The surface that this binder covered on the phycocyanobilin lyase alpha subunit from Chroococcales was formed by two helical stretches, the loop between them and the end of the chain. Leucines and methionines lay there among acidic and polar side chains. The binder was a helical minibinder of 63 residues.

Target sequence: MGDVSVVPALIEALQCPDYYVRESAAQSLEMLGDQQAIPGLISLLNGGVAAAQQVEGKPHLIQPYEAILEALGTLQAKNAISLIEPFVEHFVPKVKFAAARALYQLTNDPVYGEILVTALQETTLQVRRSALMDLGAIGYLGGVDAIGNTLAENSLKLISLKGILEHHLSQQEMPQELNDDLVHLMNVMDSLL

Starting binder: MSKKEFDELVKEIESELDDEERKEFEERLKVFEDYLGGRISFSGMAIVAGIIAEEVKKKRKKQ

Every structure and binding outcome described here came from computation, not experiment.

At the start, the binder's second helix laid Val31, Phe32, Tyr35 and Leu36 around Leu178 in the target's loop. Ile40 and Ser41, in the binder's own loop, met target Asp190. Its third helix ran along the target's helices, with Ile51 against Lys162, Leu165, Glu166 and Leu169. Each step edited the incumbent, the best design so far, and was judged against it.

## Step 1: Phe32 to Tyr, Gly44 to Thr

The variant with Phe32 to Tyr and Gly44 to Thr was predicted to bind the target better. In the third helix, Gly44 had only grazed the target, whereas threonine rested on target Met186 and hydrogen-bonded to Asp190. In the second helix, Tyr32 kept target Leu169 and Leu178 and exchanged Leu165 for Pro175. Filling the space left by glycine was a plausible benefit, although the edits were not tested separately. Both were carried forward.

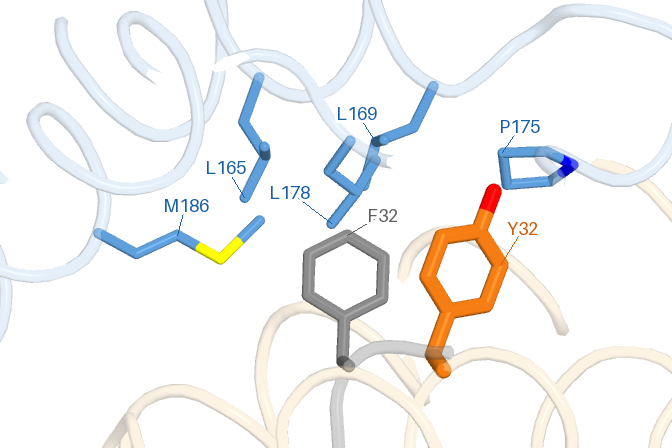
Phe32 to Tyr, with the old side chain gray, the new one orange, and target Leu165, Leu169, Pro175, Leu178 and Met186 blue. The close-ups each come from a single predicted structure, whose polar contacts are dashed; the text counts only contacts that most of the models share.

## Step 2: Glu55 to Ile

With Glu55 to Ile engineered into the binder, the target was expected to find it a tighter partner. The glutamate, in the third helix, had touched target Ser170 and hydrogen-bonded to its backbone. Isoleucine gave up that bond but lay against both Ser170 and Leu169. Covering a leucine with a nonpolar side chain was apparently worth more than the polar contact, and this design became the incumbent.

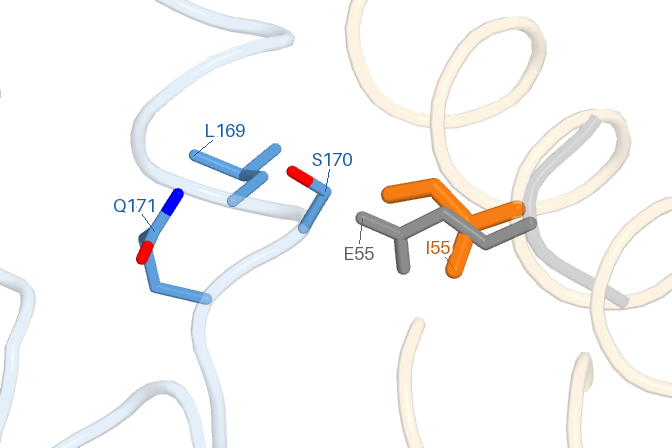
Glu55 to Ile, beside target Leu169, Ser170 and Gln171.

## Step 3: Tyr32 to His, Ile51 to Lys

Computationally, the binder carrying Tyr32 to His and Ile51 to Lys bound far less favorably than the incumbent. No reliable placement on the target emerged, so new contacts could not be read. Both original residues had touched target Leu169, and a charge or a more polar ring probably suited that greasy surface poorly. The pair was discarded.

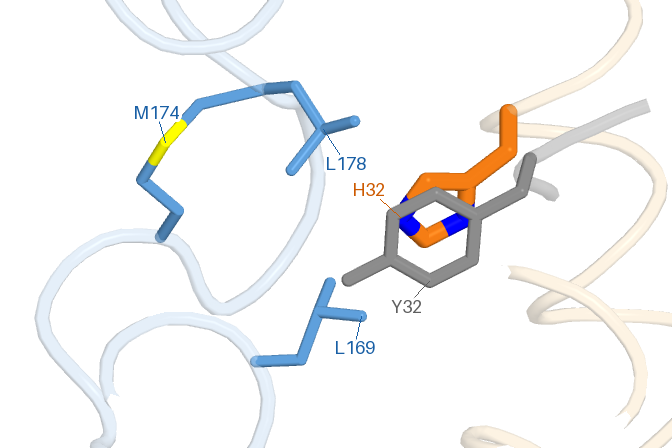
Tyr32 to His, with target Leu169, Met174 and Leu178.

## Step 4: Tyr32 to Thr, Arg39 to Met

The variant with Tyr32 to Thr and Arg39 to Met was predicted to bind about as well as the incumbent. Threonine lost the ring's contact with target Leu169 but kept Leu178 and hydrogen-bonded to Gln176, as binder Arg28 now also did. Position 39, in the binder's loop, stayed at the fringe of the interface. The new polar contacts may have offset the lost nonpolar ones. Neither edit was kept.

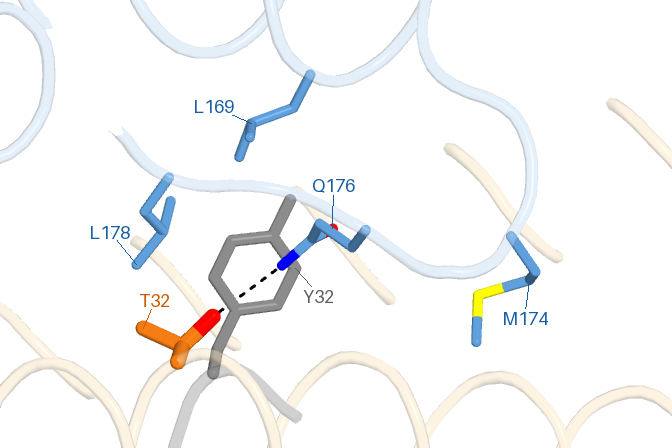
Tyr32 to Thr, among target Leu169, Met174, Gln176 and Leu178.

## Step 5: Tyr35 to Phe, Ile51 to Phe

With Tyr35 to Phe and Ile51 to Phe built in, the modelled binder was an essentially unchanged partner. Position 35 kept target Leu178 and traded Val183 for Glu177, while Phe51 met the same target residues as the isoleucine. Both sites seemed to accept a plain aromatic ring, and the incumbent stood.

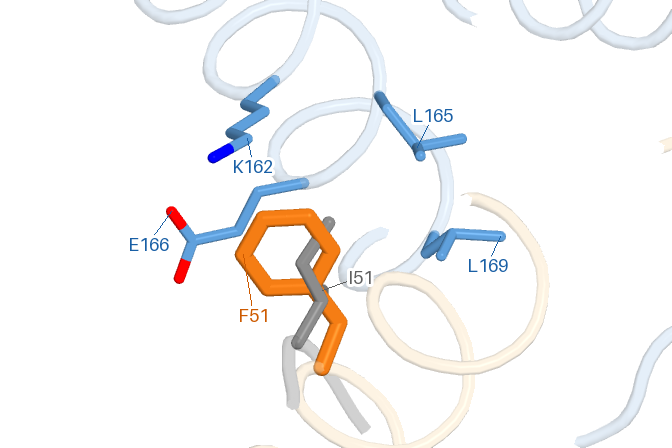
Ile51 to Phe, facing target Lys162, Leu165, Glu166 and Leu169.

## Step 6: Thr44 to Val

In the computation, the binder carrying Thr44 to Val bound comparably to the incumbent. Valine, similar in shape but without a hydroxyl, kept target Met186 and Met189 and touched Asp190 without bonding to it. This single edit suggested that a compact fit mattered more here than the hydrogen bond. Threonine was retained.

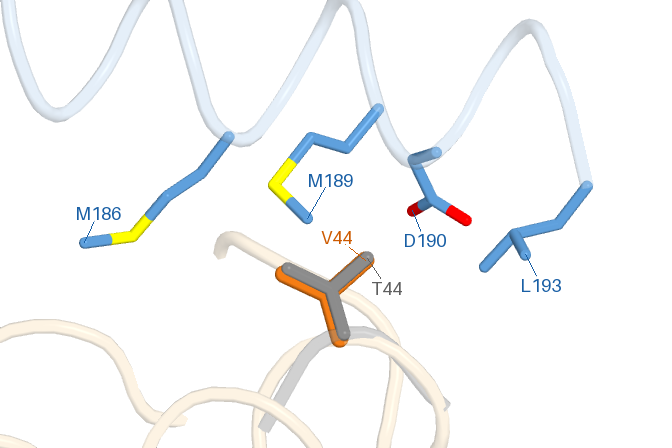
Thr44 to Val, with target Met186, Met189, Asp190 and Leu193.

## Step 7: Tyr32 to Trp, Ile40 to Leu

The variant with Tyr32 to Trp and Ile40 to Leu was predicted to bind worse. Tryptophan kept target Leu169 and Leu178 and reached Met186, while Leu40 added target Asn187 to Met186 and Asp190. However, binder Thr44 lost target Met186, and binder Ile51 lost target Leu169. The altered shapes may have unseated the third helix, and the edits were dropped.

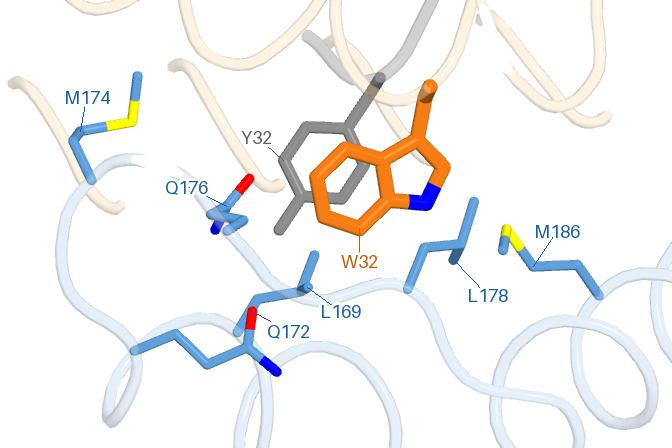
Tyr32 to Trp, amid target Leu169, Gln172, Met174, Gln176, Leu178 and Met186.

## Step 8: Thr44 to Tyr, Lys58 to Gln

Given Thr44 to Tyr and Lys58 to Gln, the binder was expected to be a far looser partner, and its position on the target became uncertain. Thr44 had fitted against target Met186, Met189 and Asp190, whereas Lys58, farther along the third helix, had only brushed Glu166. Crowding by the tyrosine was therefore the likelier cause, though unproven. The incumbent remained.

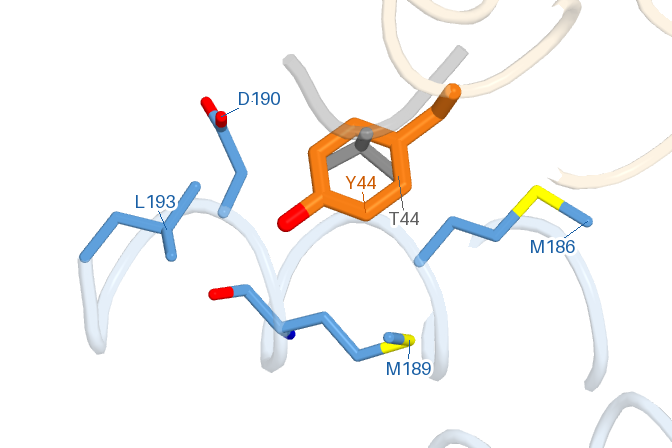
Thr44 to Tyr, near target Met186, Met189, Asp190 and Leu193.

## Step 9: Tyr32 to Glu, Tyr35 to Asp

Computationally, the binder carrying Tyr32 to Glu and Tyr35 to Asp compared very unfavorably with the incumbent and gave no trustworthy complex. Both tyrosines had leaned on target Leu178. The acids presumably stripped away that nonpolar cover while bringing negative charge toward an already acidic target loop. They were rejected.

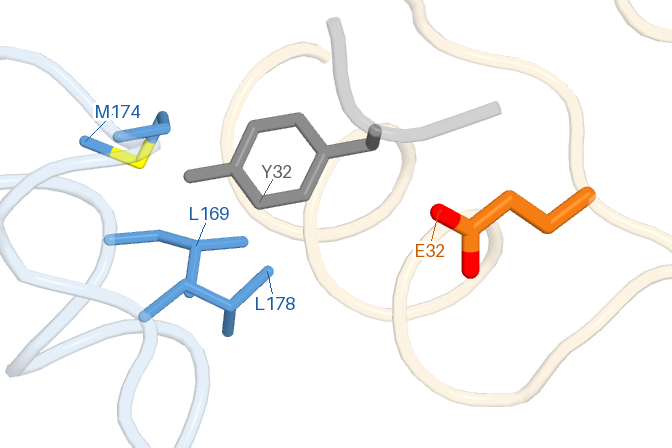
Tyr32 to Glu, laid onto the earlier design's pose, with target Leu169, Met174 and Leu178.

## Step 10: Ile40 to Gly

The Ile40 to Gly variant was predicted to bind far worse, with no dependable binding arrangement. In the incumbent, the isoleucine had rested on target Met186 and, less consistently, Asp190. Glycine removed that side chain and may also have loosened the binder loop that presented Ser41 to the target. Isoleucine stayed.

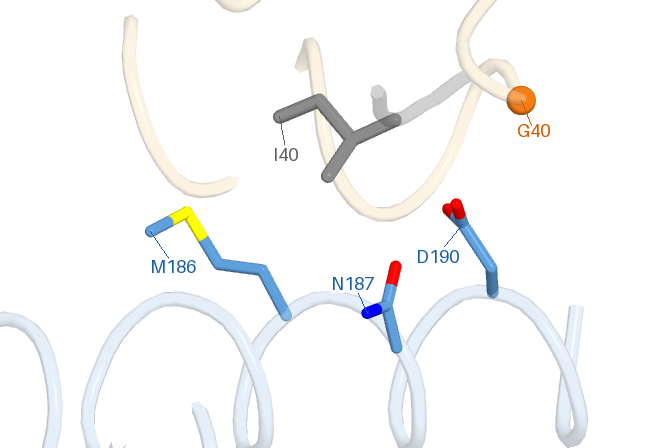
Ile40 to Gly, laid onto the earlier design's pose, with target Met186, Asn187 and Asp190.

## Step 11: Tyr32 to Asp, Ile51 to Leu

With Tyr32 to Asp and Ile51 to Leu introduced, the target was expected to find the binder a looser partner. Aspartate touched target Leu178 but not Leu169, while Leu51 preserved the isoleucine's contacts. Threonine at position 32 had also lost Leu169 without a net penalty, so the negative charge was the more probable culprit, although the leucine could not be excluded. Neither edit was adopted.

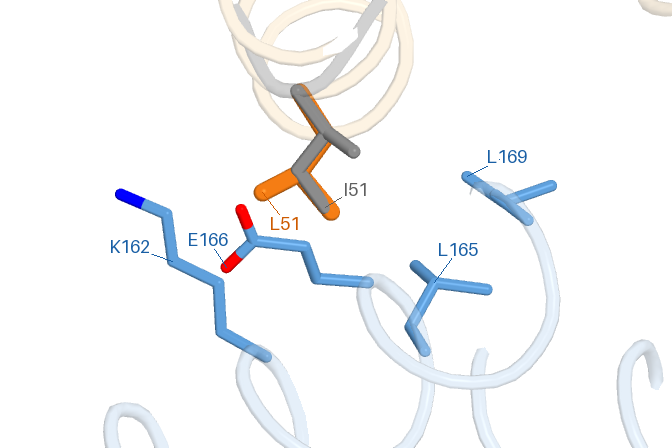
Ile51 to Leu, against target Lys162, Leu165, Glu166 and Leu169.

## Step 12: Val31 to Phe, Glu54 to Asp

As modelled, the binder carrying Val31 to Phe and Glu54 to Asp bound more favorably than the incumbent. Valine had touched only Pro175 of the target's loop, whereas phenylalanine spread across Pro175, Gln176 and Glu177. Binder Arg28 also gained target Pro175, and Tyr35 gained Glu177, though Leu36 lost Leu178.

In the third helix, Glu54 had made no steady contact, and Asp54 sat near the like charge of target Glu166. The ring's broader coverage thus seemed the better explanation, but its effect was not isolated. Both edits passed into the new incumbent.

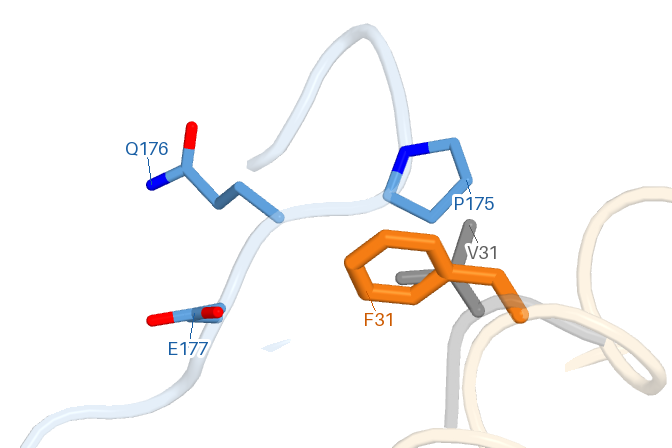
Val31 to Phe, alongside target Pro175, Gln176 and Glu177.

## Step 13: Tyr35 to Gln

The Tyr35 to Gln variant was predicted to bind worse. Glutamine still touched target Leu178 and hydrogen-bonded to its backbone, but lost Glu177. Binder Arg28 and Tyr32 both parted from target Pro175, and Arg28 lost its bond to the backbone of target Glu173. The ring appeared to help seat the second helix in a way that the hydrogen bond alone could not. Tyrosine was kept.

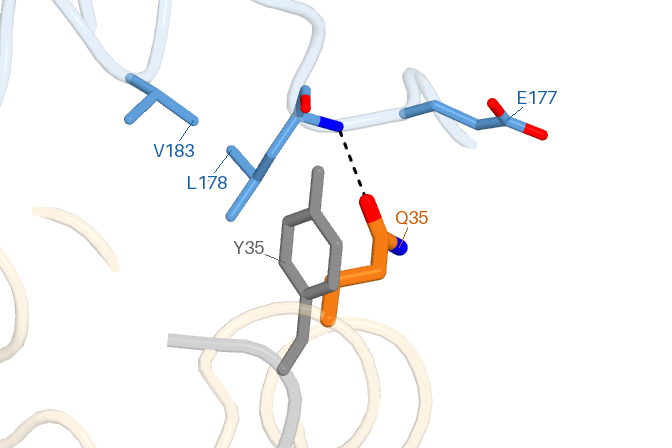
Tyr35 to Gln, beside target Glu177, Leu178 and Val183.

## Step 14: Thr44 to Tyr, Ile51 to Trp

Engineering in Thr44 to Tyr and Ile51 to Trp made the binder a far looser predicted partner, which could not be placed with confidence. The original residues had faced the target's helices, around Met186 and Leu165 respectively, and large rings there probably held the surfaces apart. Tyr44 had accompanied a similar collapse before, so tryptophan's share remained unknown. The incumbent was unchanged.

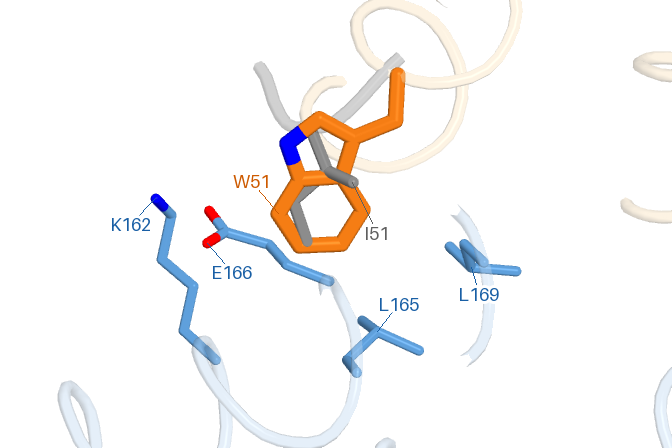
Ile51 to Trp, with target Lys162, Leu165, Glu166 and Leu169.

## Step 15: Tyr32 to Phe, Arg39 to Lys

Computationally, the binder carrying Tyr32 to Phe and Arg39 to Lys bound comparably to the incumbent. Phenylalanine kept target Leu169 and Leu178 but lost Pro175 and the tyrosine's hydrogen bond to Gln172. Lys39 remained peripheral. The hydroxyl seemed dispensable, which hinted that Thr44 had supplied much of the first step's gain. Neither edit was carried forward.

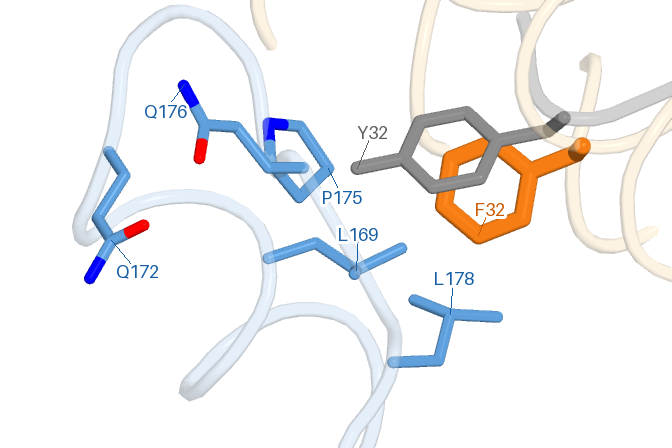
Tyr32 to Phe, among target Leu169, Gln172, Pro175, Gln176 and Leu178.

## What the predictions favored

The best design was that of step 12, predicted to bind far better than the start through a confidently modelled interface. It carried Val31 to Phe, Phe32 to Tyr, Gly44 to Thr, Glu54 to Asp and Glu55 to Ile.

Final binder: MSKKEFDELVKEIESELDDEERKEFEERLKFYEDYLGGRISFSTMAIVAGIIADIVKKKRKKQ

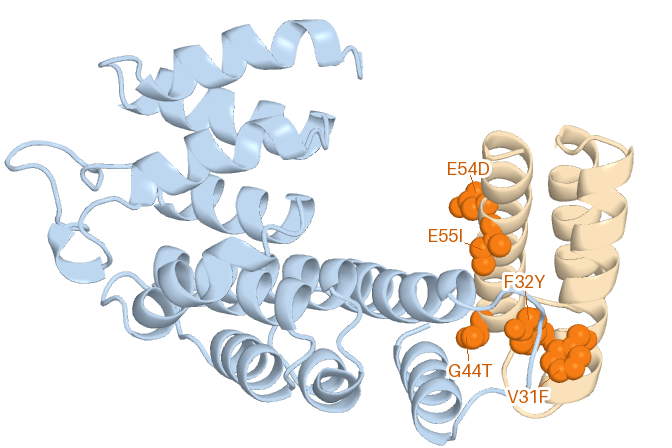
The final complex, with the target pale blue, the binder pale orange, and side chains that differ from the start as orange spheres.

Against the target's loop, the predictions favored aromatic side chains at binder positions 31 and 35. Position 32 accepted tyrosine, phenylalanine or even threonine, whereas variants with an acid, histidine or tryptophan there fared worse, always alongside another edit.

Against the target's helices, they favored isoleucine at binder position 40, a compact threonine or valine at 44, and nonpolar cover for target Leu169 from isoleucine or phenylalanine at 51 and isoleucine at 55. Binder Ser41 bonded to target Asp190 but was never varied, and position 39 seemed to matter little. The clearest things to avoid were glycine at 40 and trading the ring at 35 for glutamine. Paired edits also argued against tyrosine at 44, lysine or possibly tryptophan at 51, and acids facing target Leu178.